Any binder for this site on the MazZ domain-containing dATP/dGTP diphosphohydrolase from Gammaproteobacteria faces a surface of mixed chemistry. Its helices present proline, branched hydrocarbons and aromatic rings alongside amides, histidines and acids. Covering the greasy groups releases water, but a polar group that gets covered loses its water too and needs a new partner.

The target sequence: MMREDTYPGLEADDFGGMTPIGNTIRDAWAFGLLPEGETCGGWTLRALQRVHEQVVAVWEDCEYDTARLPAEWRAAHERIHMAAIARALELGWKPEERELPPVPKPGGRD

The starting design, a 64-residue minibinder: MKRKFTEKDKREVIDYIRFWAEFYGIELSEARIREILEKVVPYGSPYRLHLLAFKILKEEGLIR

Here is the predicted structure of the unmutated complex.
Amino acid sequence: MMREDTYPGLEADDFGGMTPIGNTIRDAWAFGLLPEGETCGGWTLRALQRVHEQVVAVWEDCEYDTARLPAEWRAAHERIHMAAIARALELGWKPEERELPPVPKPGGRD
Amino acid sequence: MKRKFTEKDKREVIDYIRFWAEFYGIELSEARIREILEKVVPYGSPYRLHLLAFKILKEEGLIR
Repeated sequence: MMREDTYPGLEADDFGGMTPIGNTIRDAWAFGLLPEGETCGGWTLRALQRVHEQVVAVWEDCEYDTARLPAEWRAAHERIHMAAIARALELGWKPEERELPPVPKPGGRD
Repeated sequence: MKRKFTEKDKREVIDYIRFWAEFYGIELSEARIREILEKVVPYGSPYRLHLLAFKILKEEGLIR
């Protein structure tokens, strides 16, 4: 039987969680699925998979468009991710074009 | 209207597909990943590419 791997927590993750799991945890904070500040240290990967599934269900419900989130969640999402970016920069994270605030979309056609 | 994927976007999506496959315990060959990516409409939503990669895996039936 394979042993369960565990997550070391947001603070131990790359640059405070600039990873897909870190993004998932922060989305879970914004959507009220986890208390804000829960770093998930010591959680099994199975438990994180369940959180990720809940986060994805929210994104599916809004067609992966932040403008379609309920206003309270949209505001929390922006605040939480901006703070994460600021913290990552303090830790030496070098933003890439894809990790900066998404280009305001192509939904505005050209 | 959606933004067309750049080559950098495609590379990121592939890296995220590998990440999610490893996270969920799915084995995928490089050839299978390229096959999957060719089936997907290659538009950037205003959303983050790691979620798009997971959506692709789910639509392909590779994740329950």

All structures and binding effects described here were computed, and none was measured.

The starting binder presented a row of aromatics on helix 1. Y16, F19 and W20 gathered around the target's P20, while F23 and Y24 lay against the target helix bearing Q49 and H52. From the binder's helix 3, H50 also touched P20, L51, F54 and K55 covered a stretch of the target from H52 to Y64, and K58 formed a salt bridge with the target's E60. Each step altered the incumbent, the best design up to that point.

The first step changed F to R at position 23, and predicted affinity was far lower. The phenyl ring had nestled among the target's I21, L45, L48 and Q49, with a hydrogen bond to Q49 involving the backbone. With arginine, no reliable bound arrangement emerged. Placing a charge in such a hydrocarbon-rich pocket was probably too costly.

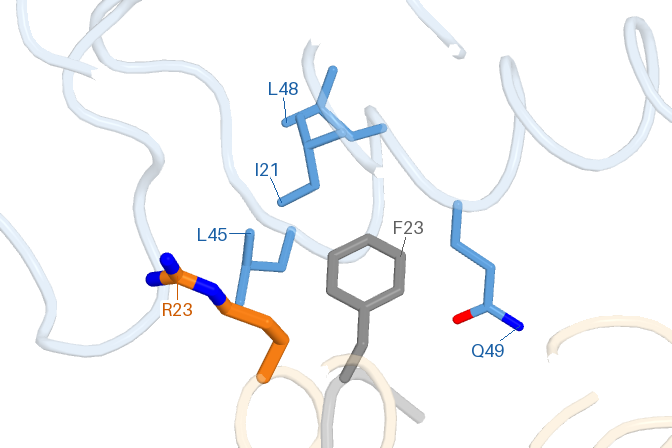
F to R at position 23 beside the target's I21, L45, L48 and Q49, with the old side chain gray, the new one orange and target residues blue. Each close-up shows one of several predicted models, with close polar atoms joined by dashes; the text follows the consensus of the predictions, so the two can differ.

One helical turn away, F to L at position 19 came out far behind in the prediction. F19 had rested on the target's P20 and I21, and the leucine variant could not be placed with confidence. Leucine is also hydrophobic, so the loss suggests that the ring's reach and flat face mattered.

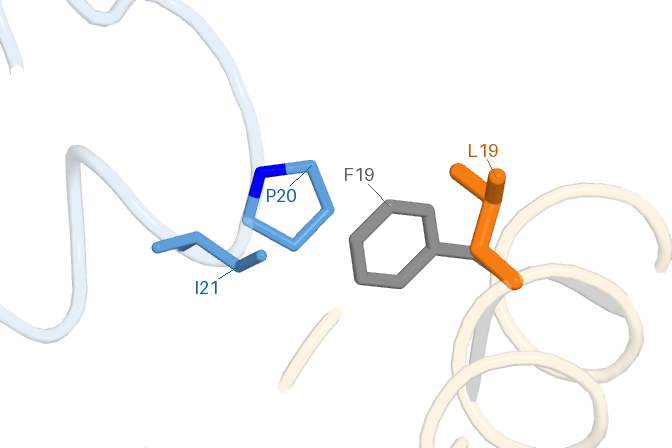
F to L at position 19, overlaid on the earlier pose, with the target's P20 and I21.

Next came Y to W at position 47 together with H to V at position 50, a pair predicted to be strongly deleterious. The binder's Y47, in a loop, had made no lasting contact, whereas H50 had leaned on the target's P20. The variant's binding mode was uncertain, and the bulkier ring, the short nonpolar valine or both could have been responsible.

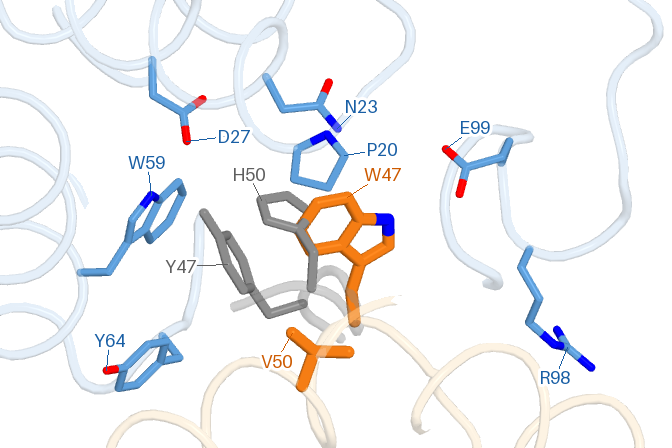
Y to W at position 47 and H to V at position 50, overlaid on the earlier pose, near target residues including P20, N23 and W59.

With F to D at position 23, predicted affinity was much lower, and the model found no convincing complex. Aspartate is too short to fill the space between the target's I21, L45 and L48, and its carboxylate is hard to strip of water. Both charges had now fared badly here, consistent with a pocket that prefers a large nonpolar group.

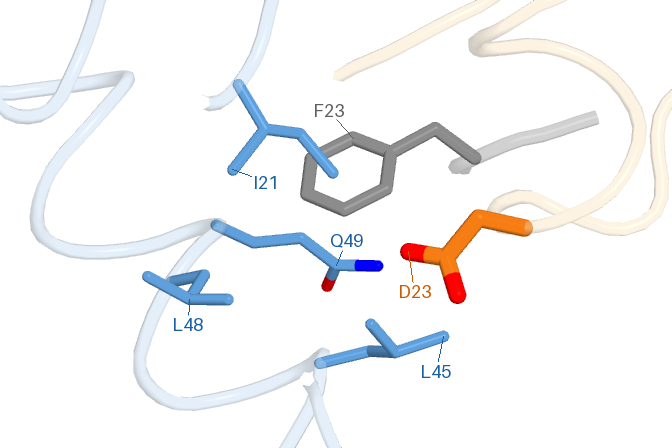
F to D at position 23, overlaid on the earlier pose, with the target's I21, L45, L48 and Q49.

Changing R to Y at position 48 was predicted to be neutral. The arginine had only grazed the target's W59 and H77, while tyrosine settled against W59 and Y64. The binder shifted, bringing helix 1 against the target's L100 and P101 but breaking the salt bridge from its own D9 to the target's R98. Gains and losses may have cancelled, and the starting design remained the incumbent.

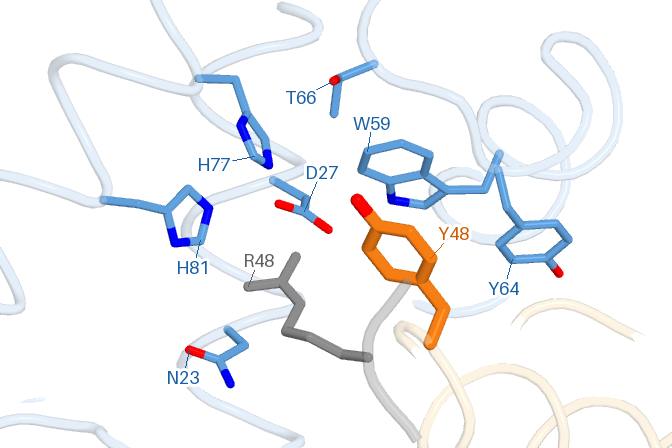
R to Y at position 48, with target residues including W59, Y64 and H77.

The following step combined W to F at position 20 with F to Y at position 54, and came out far behind in the prediction. The binder's W20 had spanned the target's P20 and H52, and F54 had covered H52 and V56. Both positions stayed aromatic, yet no dependable pose remained. The effect of the smaller ring could not be separated from that of the added hydroxyl.

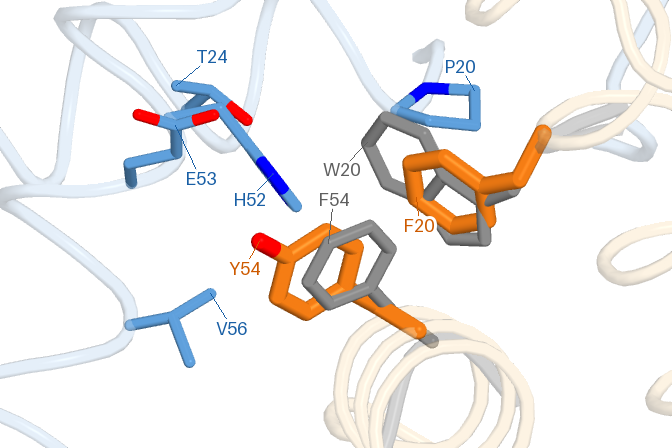
W to F at position 20 and F to Y at position 54, near the target's P20, H52 and V56.

On its own, W to M at position 20 was predicted to be highly deleterious. The model could no longer dock the binder confidently. A slim, flexible methionine presumably could not replace the broad, rigid indole between the target's P20 and H52.

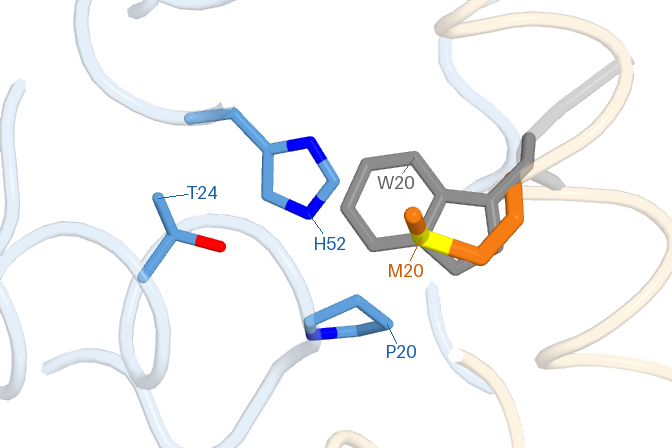
W to M at position 20, with the target's P20, T24 and H52.

Then S to Y at position 45 was paired with H to E at position 50, and predicted affinity was far higher. Neither residue at loop position 45 held a steady contact. E50 kept the histidine's packing on the target's P20 and also reached N23, forming a hydrogen bond; a carboxylate is a natural acceptor for an asparagine amide. The pose adjusted, and the binder's R48 came to rest on N23 too. The contacts pointed toward position 50, though the step did not isolate it. Both substitutions entered the new incumbent.

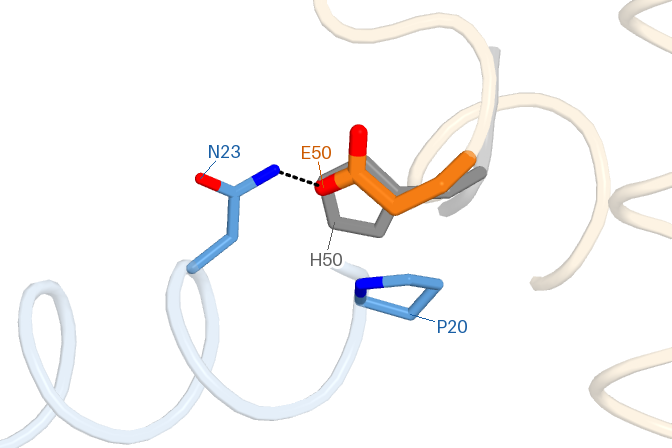
H to E at position 50, with the target's P20 and N23.

From there, E to L at position 50 came out far behind in the prediction. Glutamate had packed against the target's P20 and hydrogen-bonded to N23, and with leucine the placement became unreliable. Leucine offers similar bulk but no hydrogen bonding, which suggests that this spot called for a polar tip.

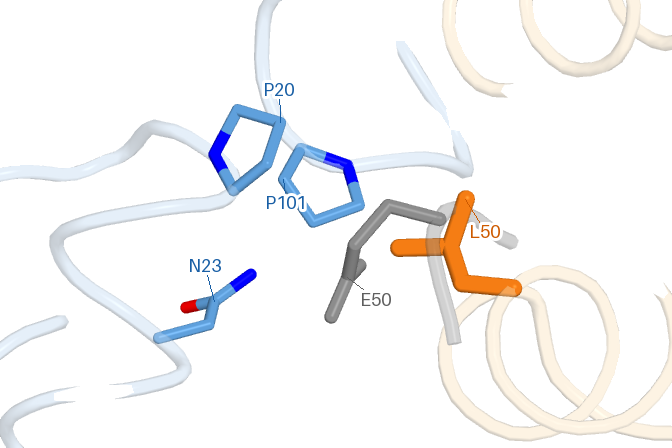
E to L at position 50, with the target's P20, N23 and P101.

Predicted affinity was essentially unchanged by D to E at position 9. In the incumbent's pose, this helix 1 aspartate no longer paired with the target's R98, and the longer glutamate found no regular partner either. The aspartate stayed.

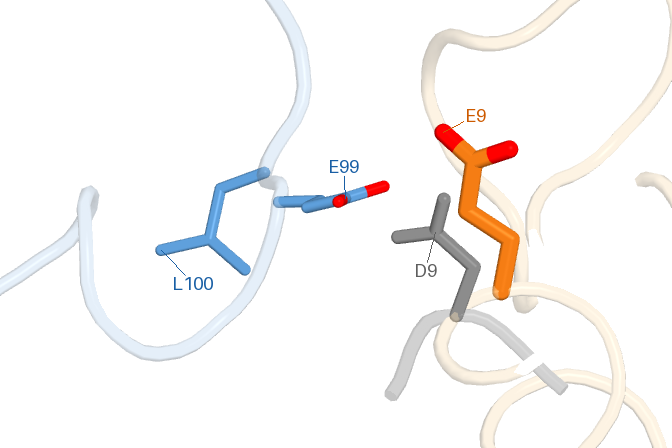
D to E at position 9, with the target's E99 and L100.

A double substitution, Y to F at position 47 and L to F at position 49, came out level in the prediction. The binder's Y47 had only brushed the target's E99, and L49 had no stable contact. The pose moved, but neither phenylalanine engaged the target, and neither was kept.

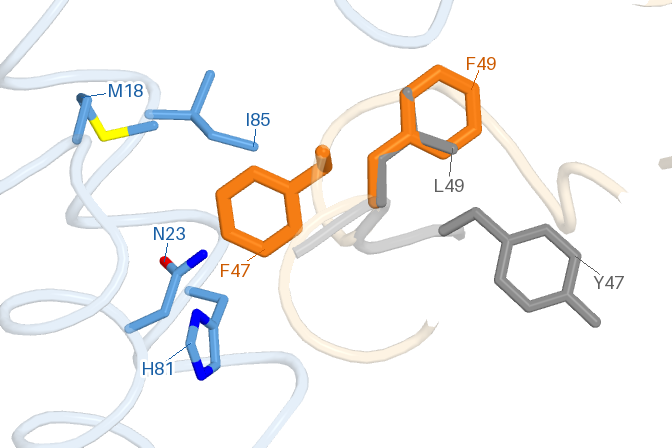
Y to F at position 47 and L to F at position 49, with the old binder overlaid on the new pose, near the target's M18, N23, H81 and I85.

Near the binder's N-terminus, K to R at position 2 was predicted to be neutral. Lysine had made no persistent contact, and arginine, in a shifted pose, just skimmed the target's G107. So light a touch would be expected to add little.

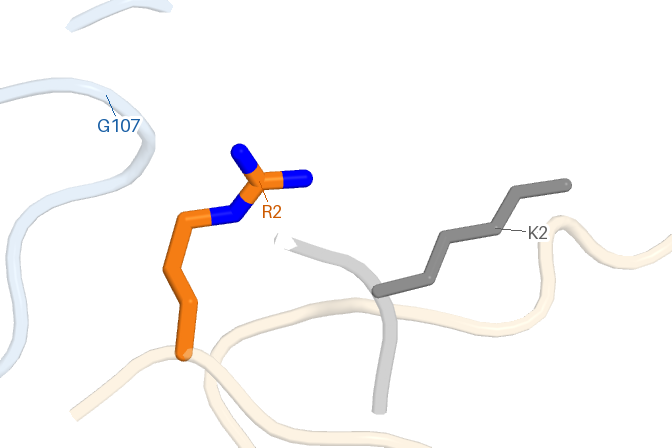
K to R at position 2, with the old binder overlaid on the new pose, beside the target's G107.

Next door, R to V at position 3 left predicted affinity about the same. In the starting design this arginine had sat near the like-charged R98 of the target, but in the incumbent it had no steady neighbour there, and valine gained none. There was apparently no repulsion left to relieve.

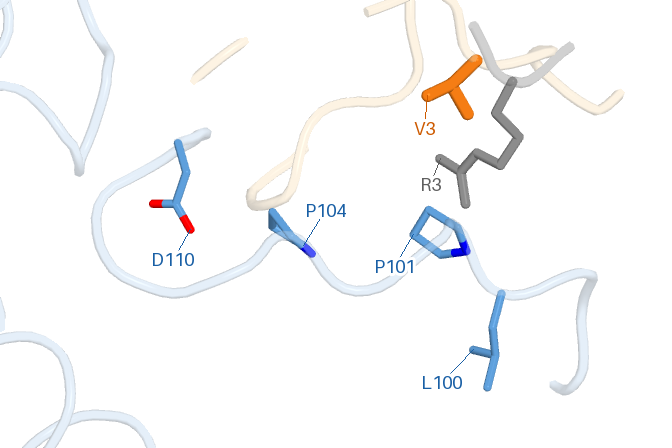
R to V at position 3, with the target's L100, P101, P104 and D110.

Predicted affinity was lower with R to D at position 48. In the incumbent, the arginine lay on the target's N23 and formed a salt bridge with D27. Aspartate lost both contacts, and the binder moved. Since uncharged tyrosine had been tolerated in the starting design, the trouble may have been a short acid that made no replacement contact and brought negative charge toward D27.

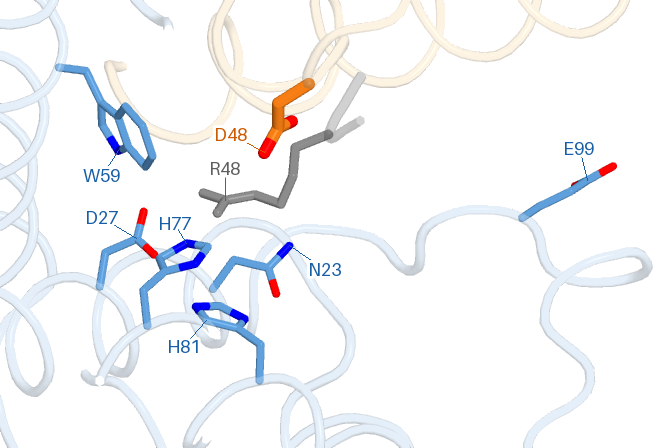
R to D at position 48, with target residues including N23, D27 and H81.

The substitution of W to H at position 20 came out far behind in the prediction. Where tryptophan had bridged the target's P20 and H52, histidine gave no trustworthy pose. It retains a ring and an NH group but is smaller and more polar. Every replacement tried here had less surface than indole, the likeliest common cause.

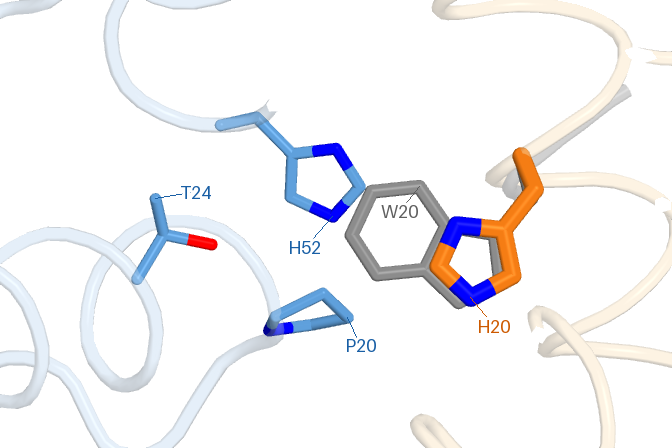
W to H at position 20, with the target's P20, T24 and H52.

Replacing Y with L at position 47 was predicted to be neutral. The faint contact with the target's E99 disappeared and the pose shifted, with leucine finding no partner. The ring seemed dispensable in this incumbent, which was retained.

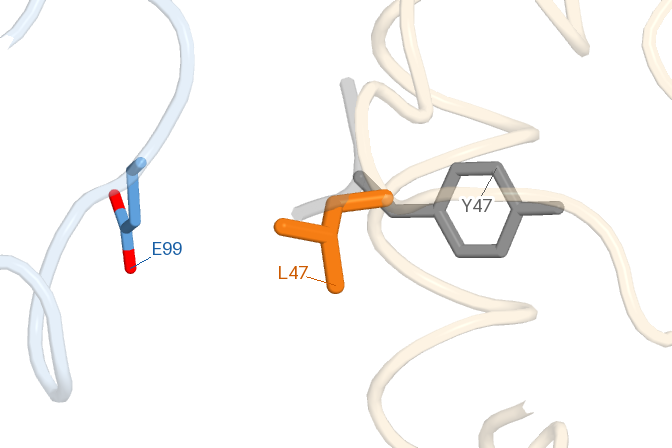
Y to L at position 47, with the target's E99.

A charge reversal, E to R at position 50, came out about even in the prediction. Arginine gave up the contacts with the target's P20 and N23 and formed a salt bridge with D27, while the binder's R48 lost its hold on N23 and D27. In the altered pose, the binder's W20 reached I21, F54 reached W59, and Y24 hydrogen-bonded to the backbone of Q49. Either charge could apparently serve, given a polar partner on the target. Glutamate was kept.

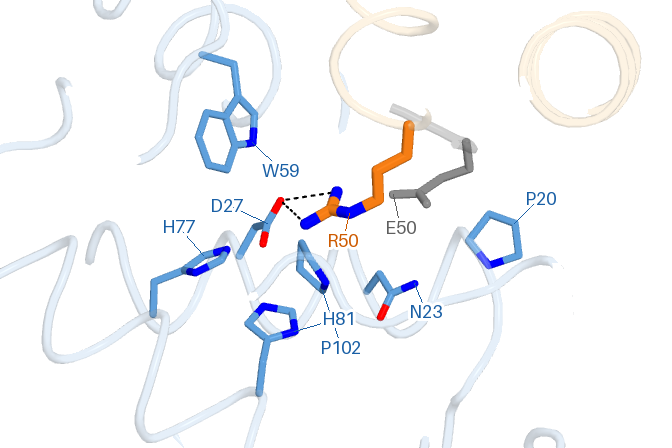
E to R at position 50, with target residues including P20, N23 and D27.

Changing P to N at position 46 was predicted to be beneficial. Neither residue made steady contact with the target, but the pose shifted and the binder's neighbouring Y47 now lay against the target's Y64. Proline restricts the backbone, so its removal may have let the loop settle differently, although the contacts do not establish this. The variant became the incumbent.

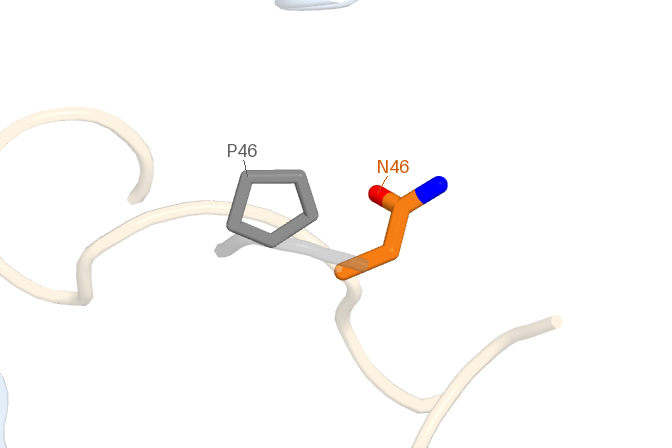
P to N at position 46, with the old binder overlaid on the new pose and no target residue close enough to draw.

That design was the best overall. It carried Y45, N46 and E50, had a confidently modelled interface, and came out far ahead of the start in the prediction.

The final sequence: MKRKFTEKDKREVIDYIRFWAEFYGIELSEARIREILEKVVPYGYNYRLELLAFKILKEEGLIR

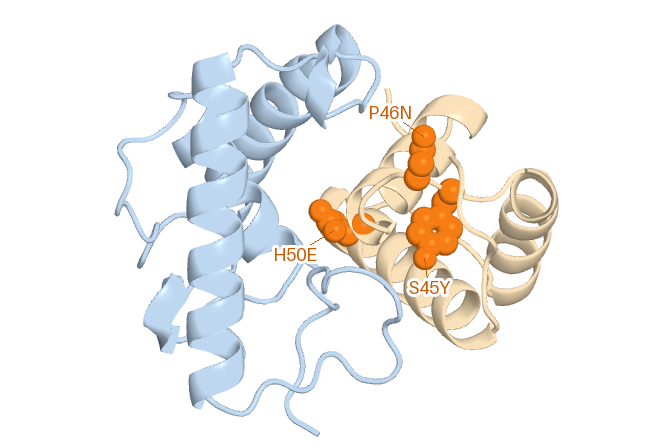
The final complex, with the target pale blue, the binder pale orange and side chains that differ from the start as orange spheres.

Against this target, the predictions favored large aromatics on the binder's helix 1: F19 on the target's P20 and I21, W20 between P20 and H52, and F23 among I21, L45, L48 and Q49. Smaller side chains at 19 or 20 and charges at 23 were the substitutions to avoid. The binder's Y16, Y24, L51, F54, K55 and K58 completed the interface, though none was varied alone.

Beside that core, the predictions favored a long polar side chain over leucine at binder position 50, either glutamate for the target's N23 or arginine for D27. At position 48 they preferred arginine, which ended up bonded to the target's D27 and H81, to aspartate. Asparagine was favored over proline at binder position 46, with Y47 resting on the target's Y64, while the substitutions tried near the N-terminus made little predicted difference.